User: How can a small protein cover a site where oily side chains sit among charges of both signs? The target is an EAL domain-containing protein from Planctomycetota, possibly just one domain, and the design is a 94-residue minibinder.

Target: MDTKVVLDELMELLEKNGVKIRKDSLGGGGSGLCKLKEGYFFFWDIDSNSYENALNCARAVKEIVDIETIYLRPEVREFIENH

Starting design: GEVPYIRMIEFDLDKRTVTIDFSGRVSFKFIEELSEELDKVEKIELINAKEITIDLSGYVNEEASEEEIEELLLEKAKDIAAKAVKILKKLKKQ

The two are predicted to dock like this:
Amino acid sequence: MDTKVVLDELMELLEKNGVKIRKDSLGGGGSGLCKLKEGYFFFWDIDSNSYENALNCARAVKEIVDIETIYLRPEVREFIENH
Amino acid sequence: GEVPYIRMIEFDLDKRTVTIDFSGRVSFKFIEELSEELDKVEKIELINAKEITIDLSGYVNEEASEEEIEELLLEKAKDIAAKAVKILKKLKKQ
């Protein structure tokens, strides 16, 4: 599976769960989950490769989404559970 | 094992602080190096061996609106997070 496709699906999942996506130049490896007041943001680091962003996005998904209550493509679910 | 990563960043706008939660324990060396990169922060408070709280009030103009403060704190926290990740990777290589 293409990591870029996994990343896109993970970000879409975060958005469906109320997380706003912000794309920023963070110098590589700076993507991650941020809480401000009662809201969440995921920072997508344009200087990072798709794998690093997908890894950090999967970690954010585990903090926010109860993945056992939703359907996920098998490859996406496996990516989340292995990281 | 692995290099600690940032699990969560949380703001407190009333206290003008940011709390950074790491996936594992951080060292005193990490705290020292991060402190040296922050010019308007007098101290970094370590909580539960893997959370740090940073007072960002030194970066805020007292005349700033609530929206301006929020945006400034967000930008500063992103800068701090990038520095923190860089330091964590550097220390692991040593």
């Amino acid at each position: 599976m293409d990591t870029k496709v996994v990343l896109d699906e993970l970000m879409e999942l975060l958005e469906k769960n109320g997380v706003k996506i912000r794309k920023d130049s963070l110098g590589g490896g700076g993507s991650g989950l941020c809480k401000l007041k009662e809201g969440y943001f995921f920072f997508w680091d344009i200087d990072s490769n798709s794998y690093e962003n997908a890894l950090n996005c999967a970690r954010a998904v585990k903090e926010i989404v109860d993945i056992e209550t939703i359907y996920l493509r098998p490859e996406v679910r496996e990516f989340i559970e292995n990281h | 094992g692995e290099v600690p990563y940032i699990r969560m960043i949380e703001f407190d706008l009333d206290k003008r602080t940011v709390t950074i939660d790491f996936s594992g324990r951080v060292s005193f060396k990490f705290i020292e190096e991060l402190s040296e990169e922050l010019d308007k922060v007098e101290k970094i408070e370590l909580i539960n061996a893997k959370e740090i709280t940073i007072d960002l009030s030194g970066y805020v103009n007292e005349e700033a609106s609530e929206e301006e403060i929020e945006e400034l704190l967000l930008e500063k926290a992103k800068d701090i997070a990038a520095k923190a990740v860089k330091i964590l990777k550097k220390l692991k290589k040593q």

Advisor: It has to bury nonpolar surface without stranding charges away from water. All structures and binding effects here are computed, not measured. Residues belong to the binder unless I assign them to the target.

User: Is this binder improved by Y5->F in a loop and I9->R in the first strand?

Advisor: It appears not; predicted binding worsens. Neither version docks reliably, so contacts cannot explain why.

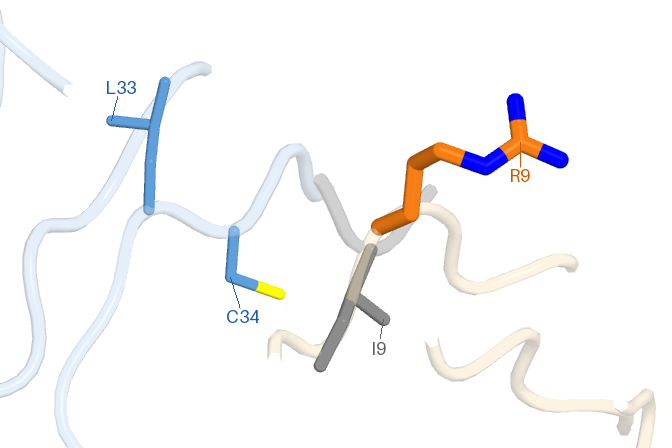
I9->R near target L33 and C34, with the old side chain gray, the new one orange and target residues blue. Dashes in these pictures mark polar contacts in a single prediction; only those that persist from model to model count as bonds in the text.

User: Does R7->K, in that strand, strengthen, weaken or preserve binding?

Advisor: Preserves it, by this prediction. The positive charge stays, and the binder's placement remains uncertain.

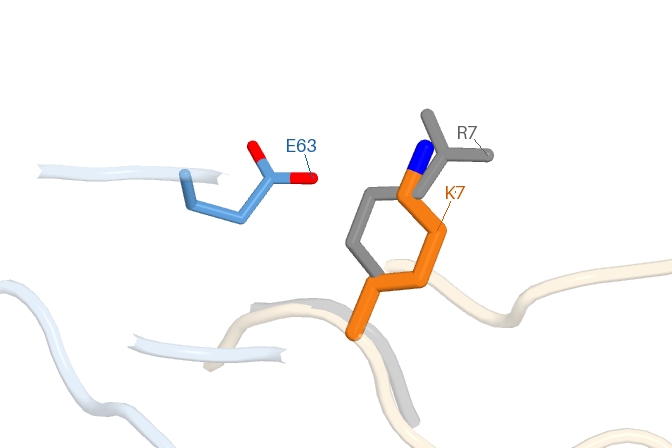
R7->K near target E63.

User: Do E70->D and E71->R, in the second helix, improve complementarity?

Advisor: No, predicted binding is about unchanged. Neither new side chain keeps in touch with the target.

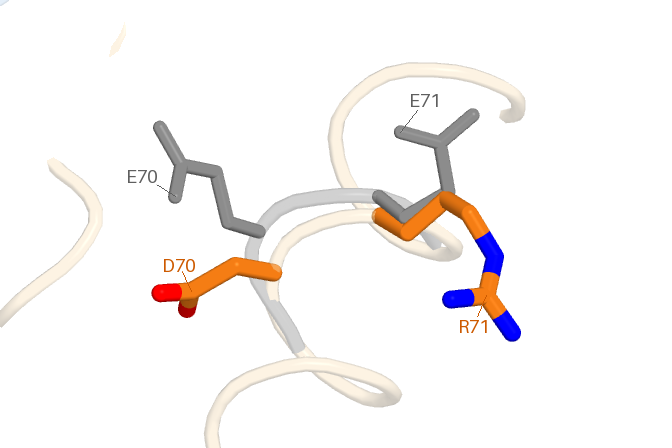
E70->D and E71->R, with the old binder overlaid on the new pose and no target residue nearby.

User: Is the binder improved by I9->E?

Advisor: It appears not; modelled binding worsens. Both variants with a charge here fare poorly, perhaps reflecting a nonpolar preference, but neither has a dependable pose.

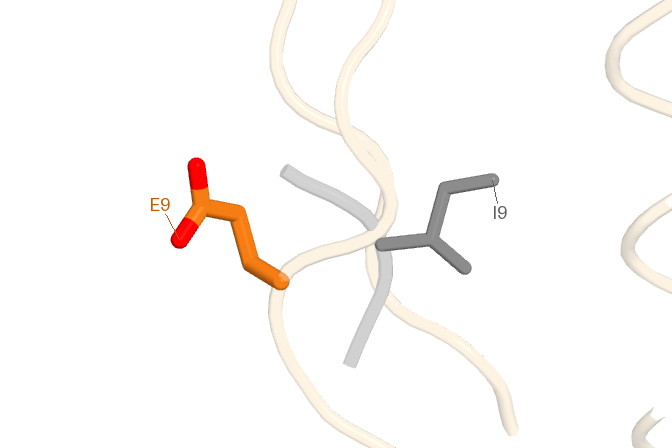
I9->E, with the old binder overlaid on the new pose and no target residue nearby.

User: What is your best estimate for L74->W in the second helix?

Advisor: Predicted binding is preserved. The large ring rests against target R22, C34 and F41 without evident benefit, so the start remains the working design.

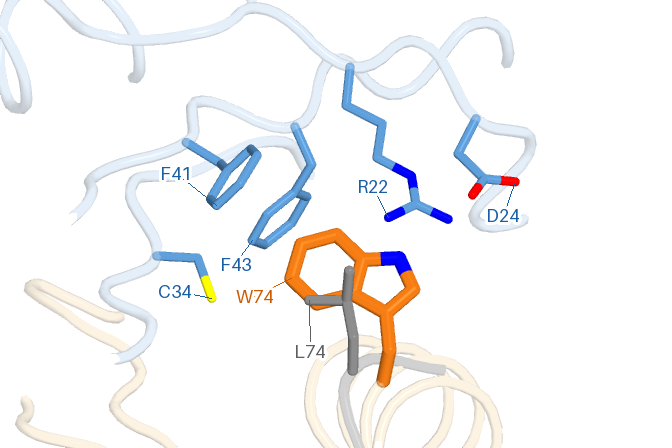
L74->W among target R22, D24, C34, F41 and F43.

User: Do E10->D in the strand and K89->M in the helix improve the fit?

Advisor: No, computed binding worsens. An acid shortens and a positive charge disappears, but with the docking unresolved I cannot blame either.

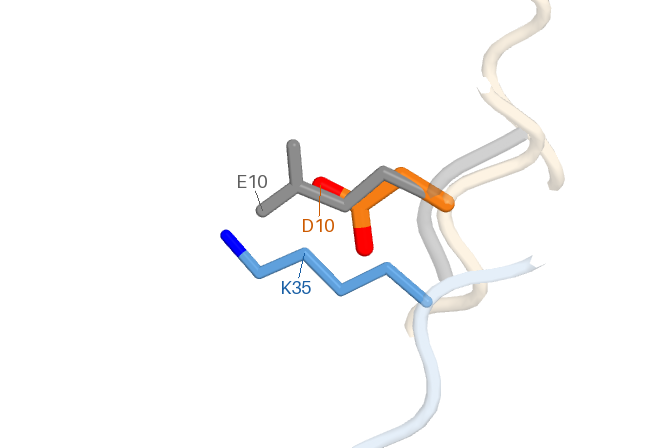
E10->D near target K35.

User: Is the binder improved by F11->I in the strand with L74->I?

Advisor: It appears so; predicted binding strengthens, and this becomes the working design. Where placement was uncertain, I11 now touches target C34 and L36 and forms a backbone hydrogen bond with target K35, while I74 meets target R22, L36 and F43. Isoleucine suits strands and may fit this patch better, though neither change earns the credit alone.

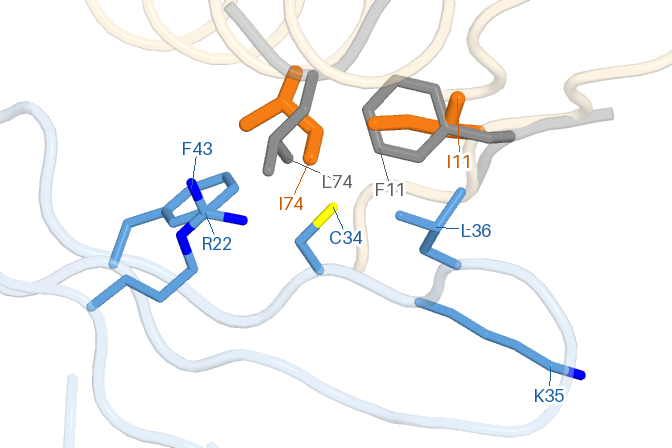
F11->I and L74->I with target R22, C34, K35, L36 and F43.

User: Does L72->I strengthen, weaken or preserve binding?

Advisor: Preserves it, by this prediction. Neither side chain at this helix position makes lasting contact with the target.

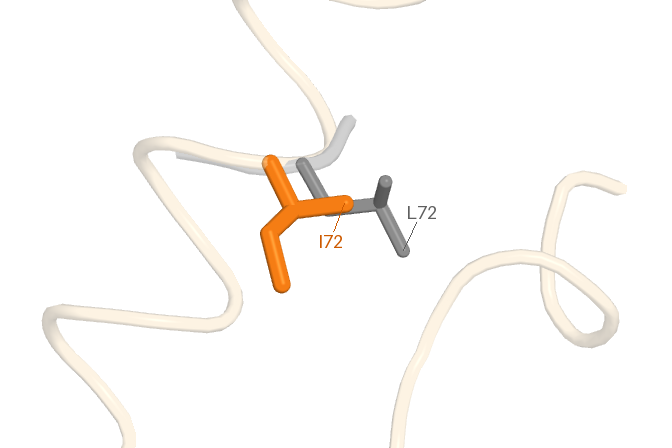
L72->I, with no target residue close enough to draw.

User: Does E10->D alone improve complementarity?

Advisor: No, modelled binding is about the same. Either acid lies against target K35. That casts suspicion on K89->M in the earlier pair, although the background differs.

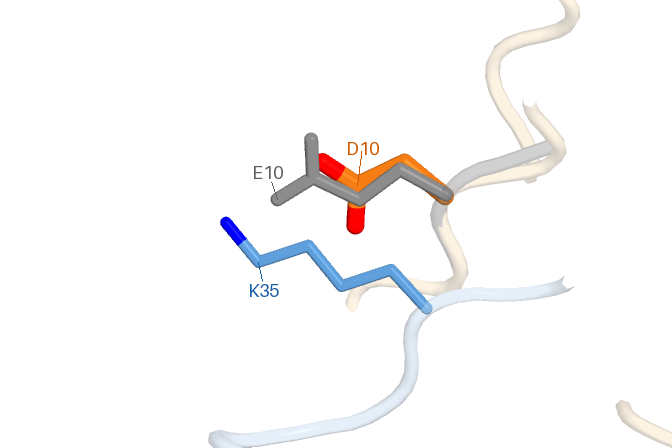
E10->D beside target K35.

User: Is the binder improved by M8->S in the strand?

Advisor: It appears not; predicted binding worsens sharply. M8 nestles against target L33 and Y40, whereas the serine variant has no reliable placement. A small polar group probably cannot cover that oily surface.

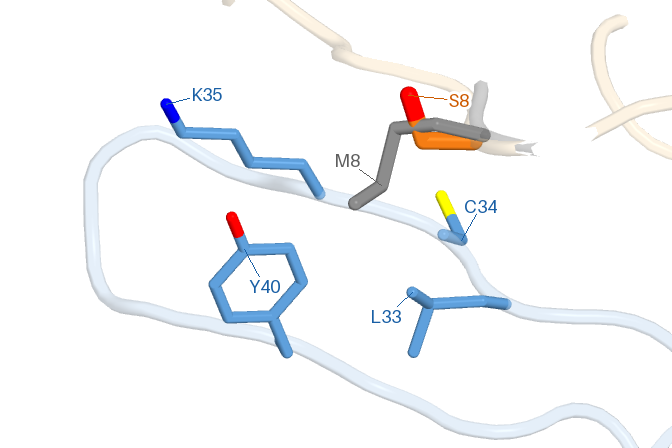
M8->S with target L33, C34, K35 and Y40.

User: What do you estimate for Y5->E?

Advisor: Much weaker predicted binding. Y5 leans on target R59, and although glutamate could pair with arginine, the docking becomes uncertain. The broad ring may matter more than an opposite charge.

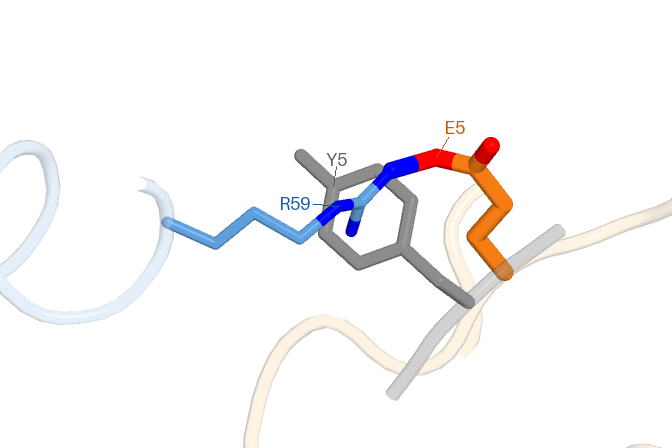
Y5->E beside target R59.

User: Does M8->E improve the fit?

Advisor: No, computed binding worsens, and the pose is again unresolved. As with serine, the likely cost is losing nonpolar contact with target L33 and Y40.

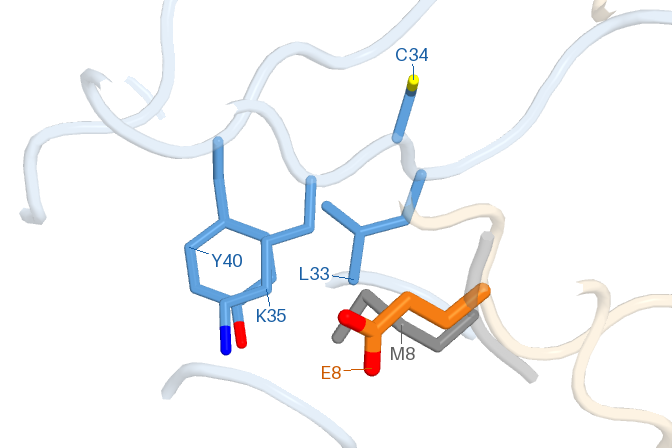
M8->E with target L33, C34, K35 and Y40.

User: Is the binder improved by I74->F?

Advisor: It appears not; predicted binding hardly moves. The ring keeps target R22, L36 and F43 and adds target F41, but E71 loses its salt bridge to target R22. These effects may cancel, and I74 stays.

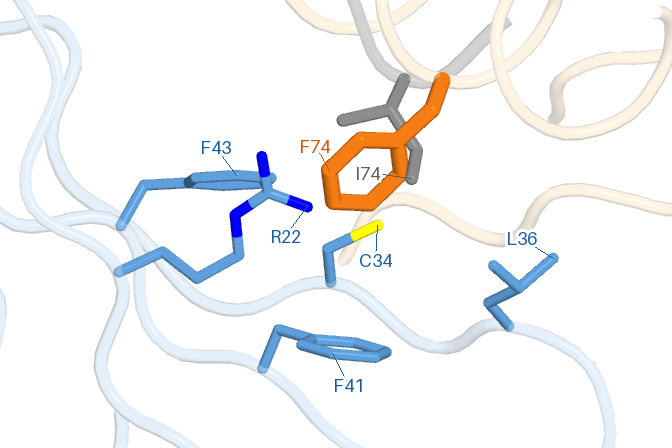
I74->F among target R22, C34, L36, F41 and F43.

User: Does E75->Q, in the same helix, strengthen, weaken or preserve binding?

Advisor: Strengthens it, by this prediction. E75 sits near another negative charge, target D24. Glutamine is similar in size but neutral and hydrogen bonds to that aspartate, plausibly turning repulsion into attraction. The working design takes this change.

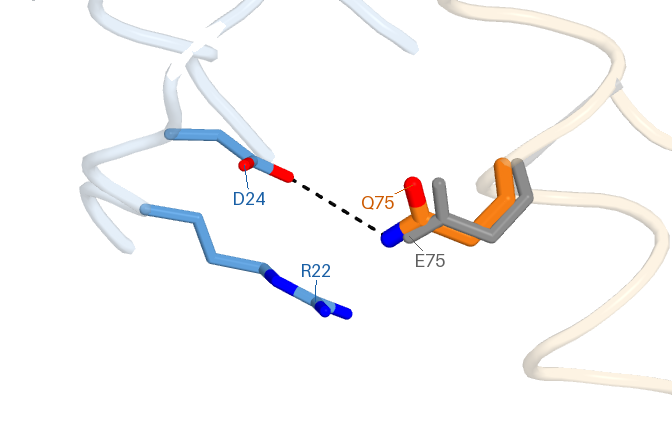
E75->Q near target R22 and D24.

User: Do E10->Q and the helix change A82->N improve complementarity?

Advisor: No, predicted binding is essentially unchanged. Q10 still meets target K35. A82 only grazes target L26 and G30, whereas N82 hydrogen bonds to the target backbone at G28. K78 also bonds to the backbone of target G30 and escapes the like charge of target R22. However, L13 and E70 lose target L36, possibly offsetting those gains. Neither change is kept.

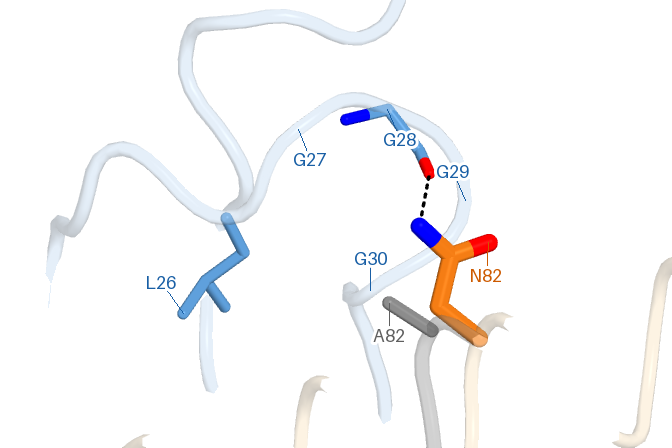
A82->N beside the target stretch from L26 to G30.

User: Is the binder improved by K78->P in the helix?

Advisor: It appears so; predicted binding strengthens greatly, and P78 joins the working design. Lysine forms a salt bridge with target D24 but sits near the positive target R22. Proline gives up both while keeping target L26 and F43. Nearby, I9 gains target F43, and I11 and I74 gain target F41 while losing target C34 and F43, respectively. Proline usually strains helices, but here a compact, uncharged residue may let the surfaces settle together.

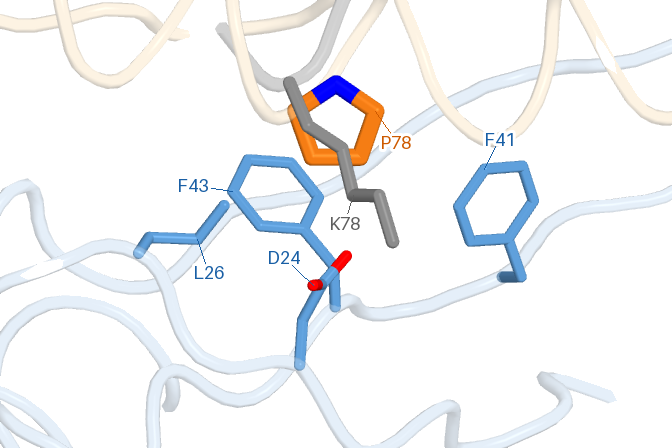
K78->P with target D24, L26, F41 and F43.

User: What is your estimate for I11->S with P78->I?

Advisor: Far weaker modelled binding. I78 adds target C34 and F41 to proline's contacts, but S11 merely brushes target K35, losing the backbone bond and the packing against target L36 and F41. L13 loses target L36 and K37, and E70 its salt bridge to target K37. New contacts from Q75 to target R22 and K86 to target G27 do not compensate. A loosened strand is plausible, but neither change is isolated.

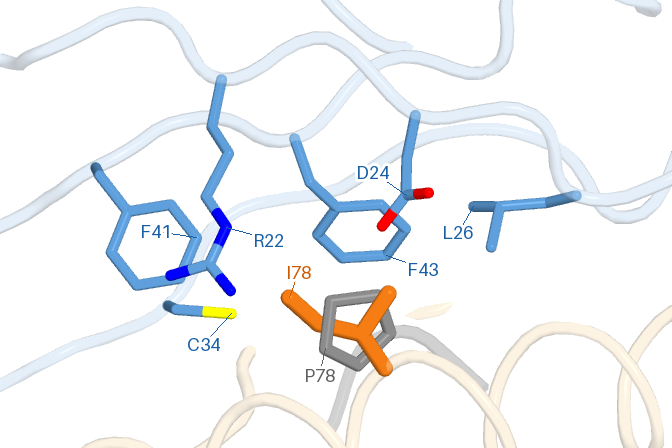
P78->I among target R22, D24, L26, C34, F41 and F43.

User: Does R7->N improve complementarity?

Advisor: No, predicted binding stays about level, so R7 remains. Asparagine drops the salt bridge to target E63, which M8 now touches. P78 trades target L26 for target F41, and A81 loses target F43. That salt bridge seems dispensable.

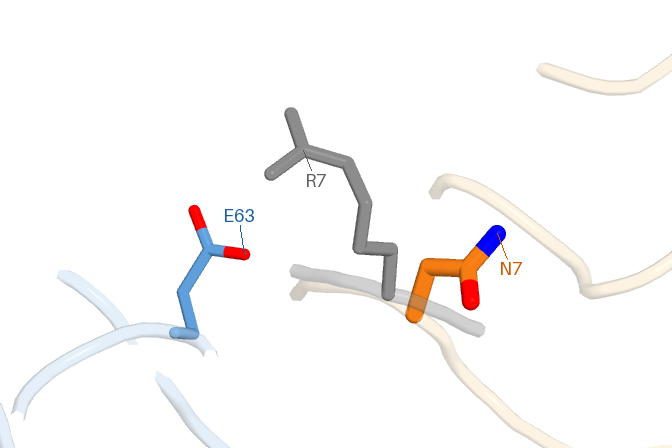
R7->N near target E63.

User: Which design comes out best, and what does this target want?

Advisor: The best carries F11->I, L74->I, E75->Q and K78->P. It is predicted to bind far better than the start, with a confidently modelled interface.

Final design: GEVPYIRMIEIDLDKRTVTIDFSGRVSFKFIEELSEELDKVEKIELINAKEITIDLSGYVNEEASEEEIEELLIQKAPDIAAKAVKILKKLKKQ

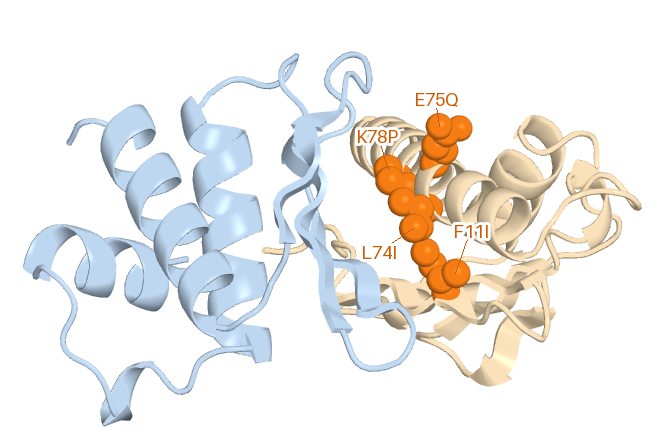
The whole final complex, with the target pale blue, the binder pale orange and side chains that differ from the start as orange spheres.

The predictions favor a strand and a helix sharing the target's nonpolar patch. In the strand, I9 and I11 pair with the target backbone along L33 to K35 and together cover target C34, L36, F41 and F43. Position 8 suits a long nonpolar side chain against target L33 and Y40, and loop position 5 suits tyrosine against target R59.

In the helix, they favor a hydrophobic residue at 74, where isoleucine and phenylalanine fare alike, a neutral amide at 75, and proline at 78 against target L26 and F43. E70, E71 and K89 form salt bridges with target K37, R22 and E52, respectively, though their individual worth is untested. Positions 7, 10 and 72 tolerate the single changes tried.

The predictions argue against serine or glutamate at 8, glutamate at 5, and an acid facing target D24. Less certainly, they also disfavor charge at 9 and serine at 11.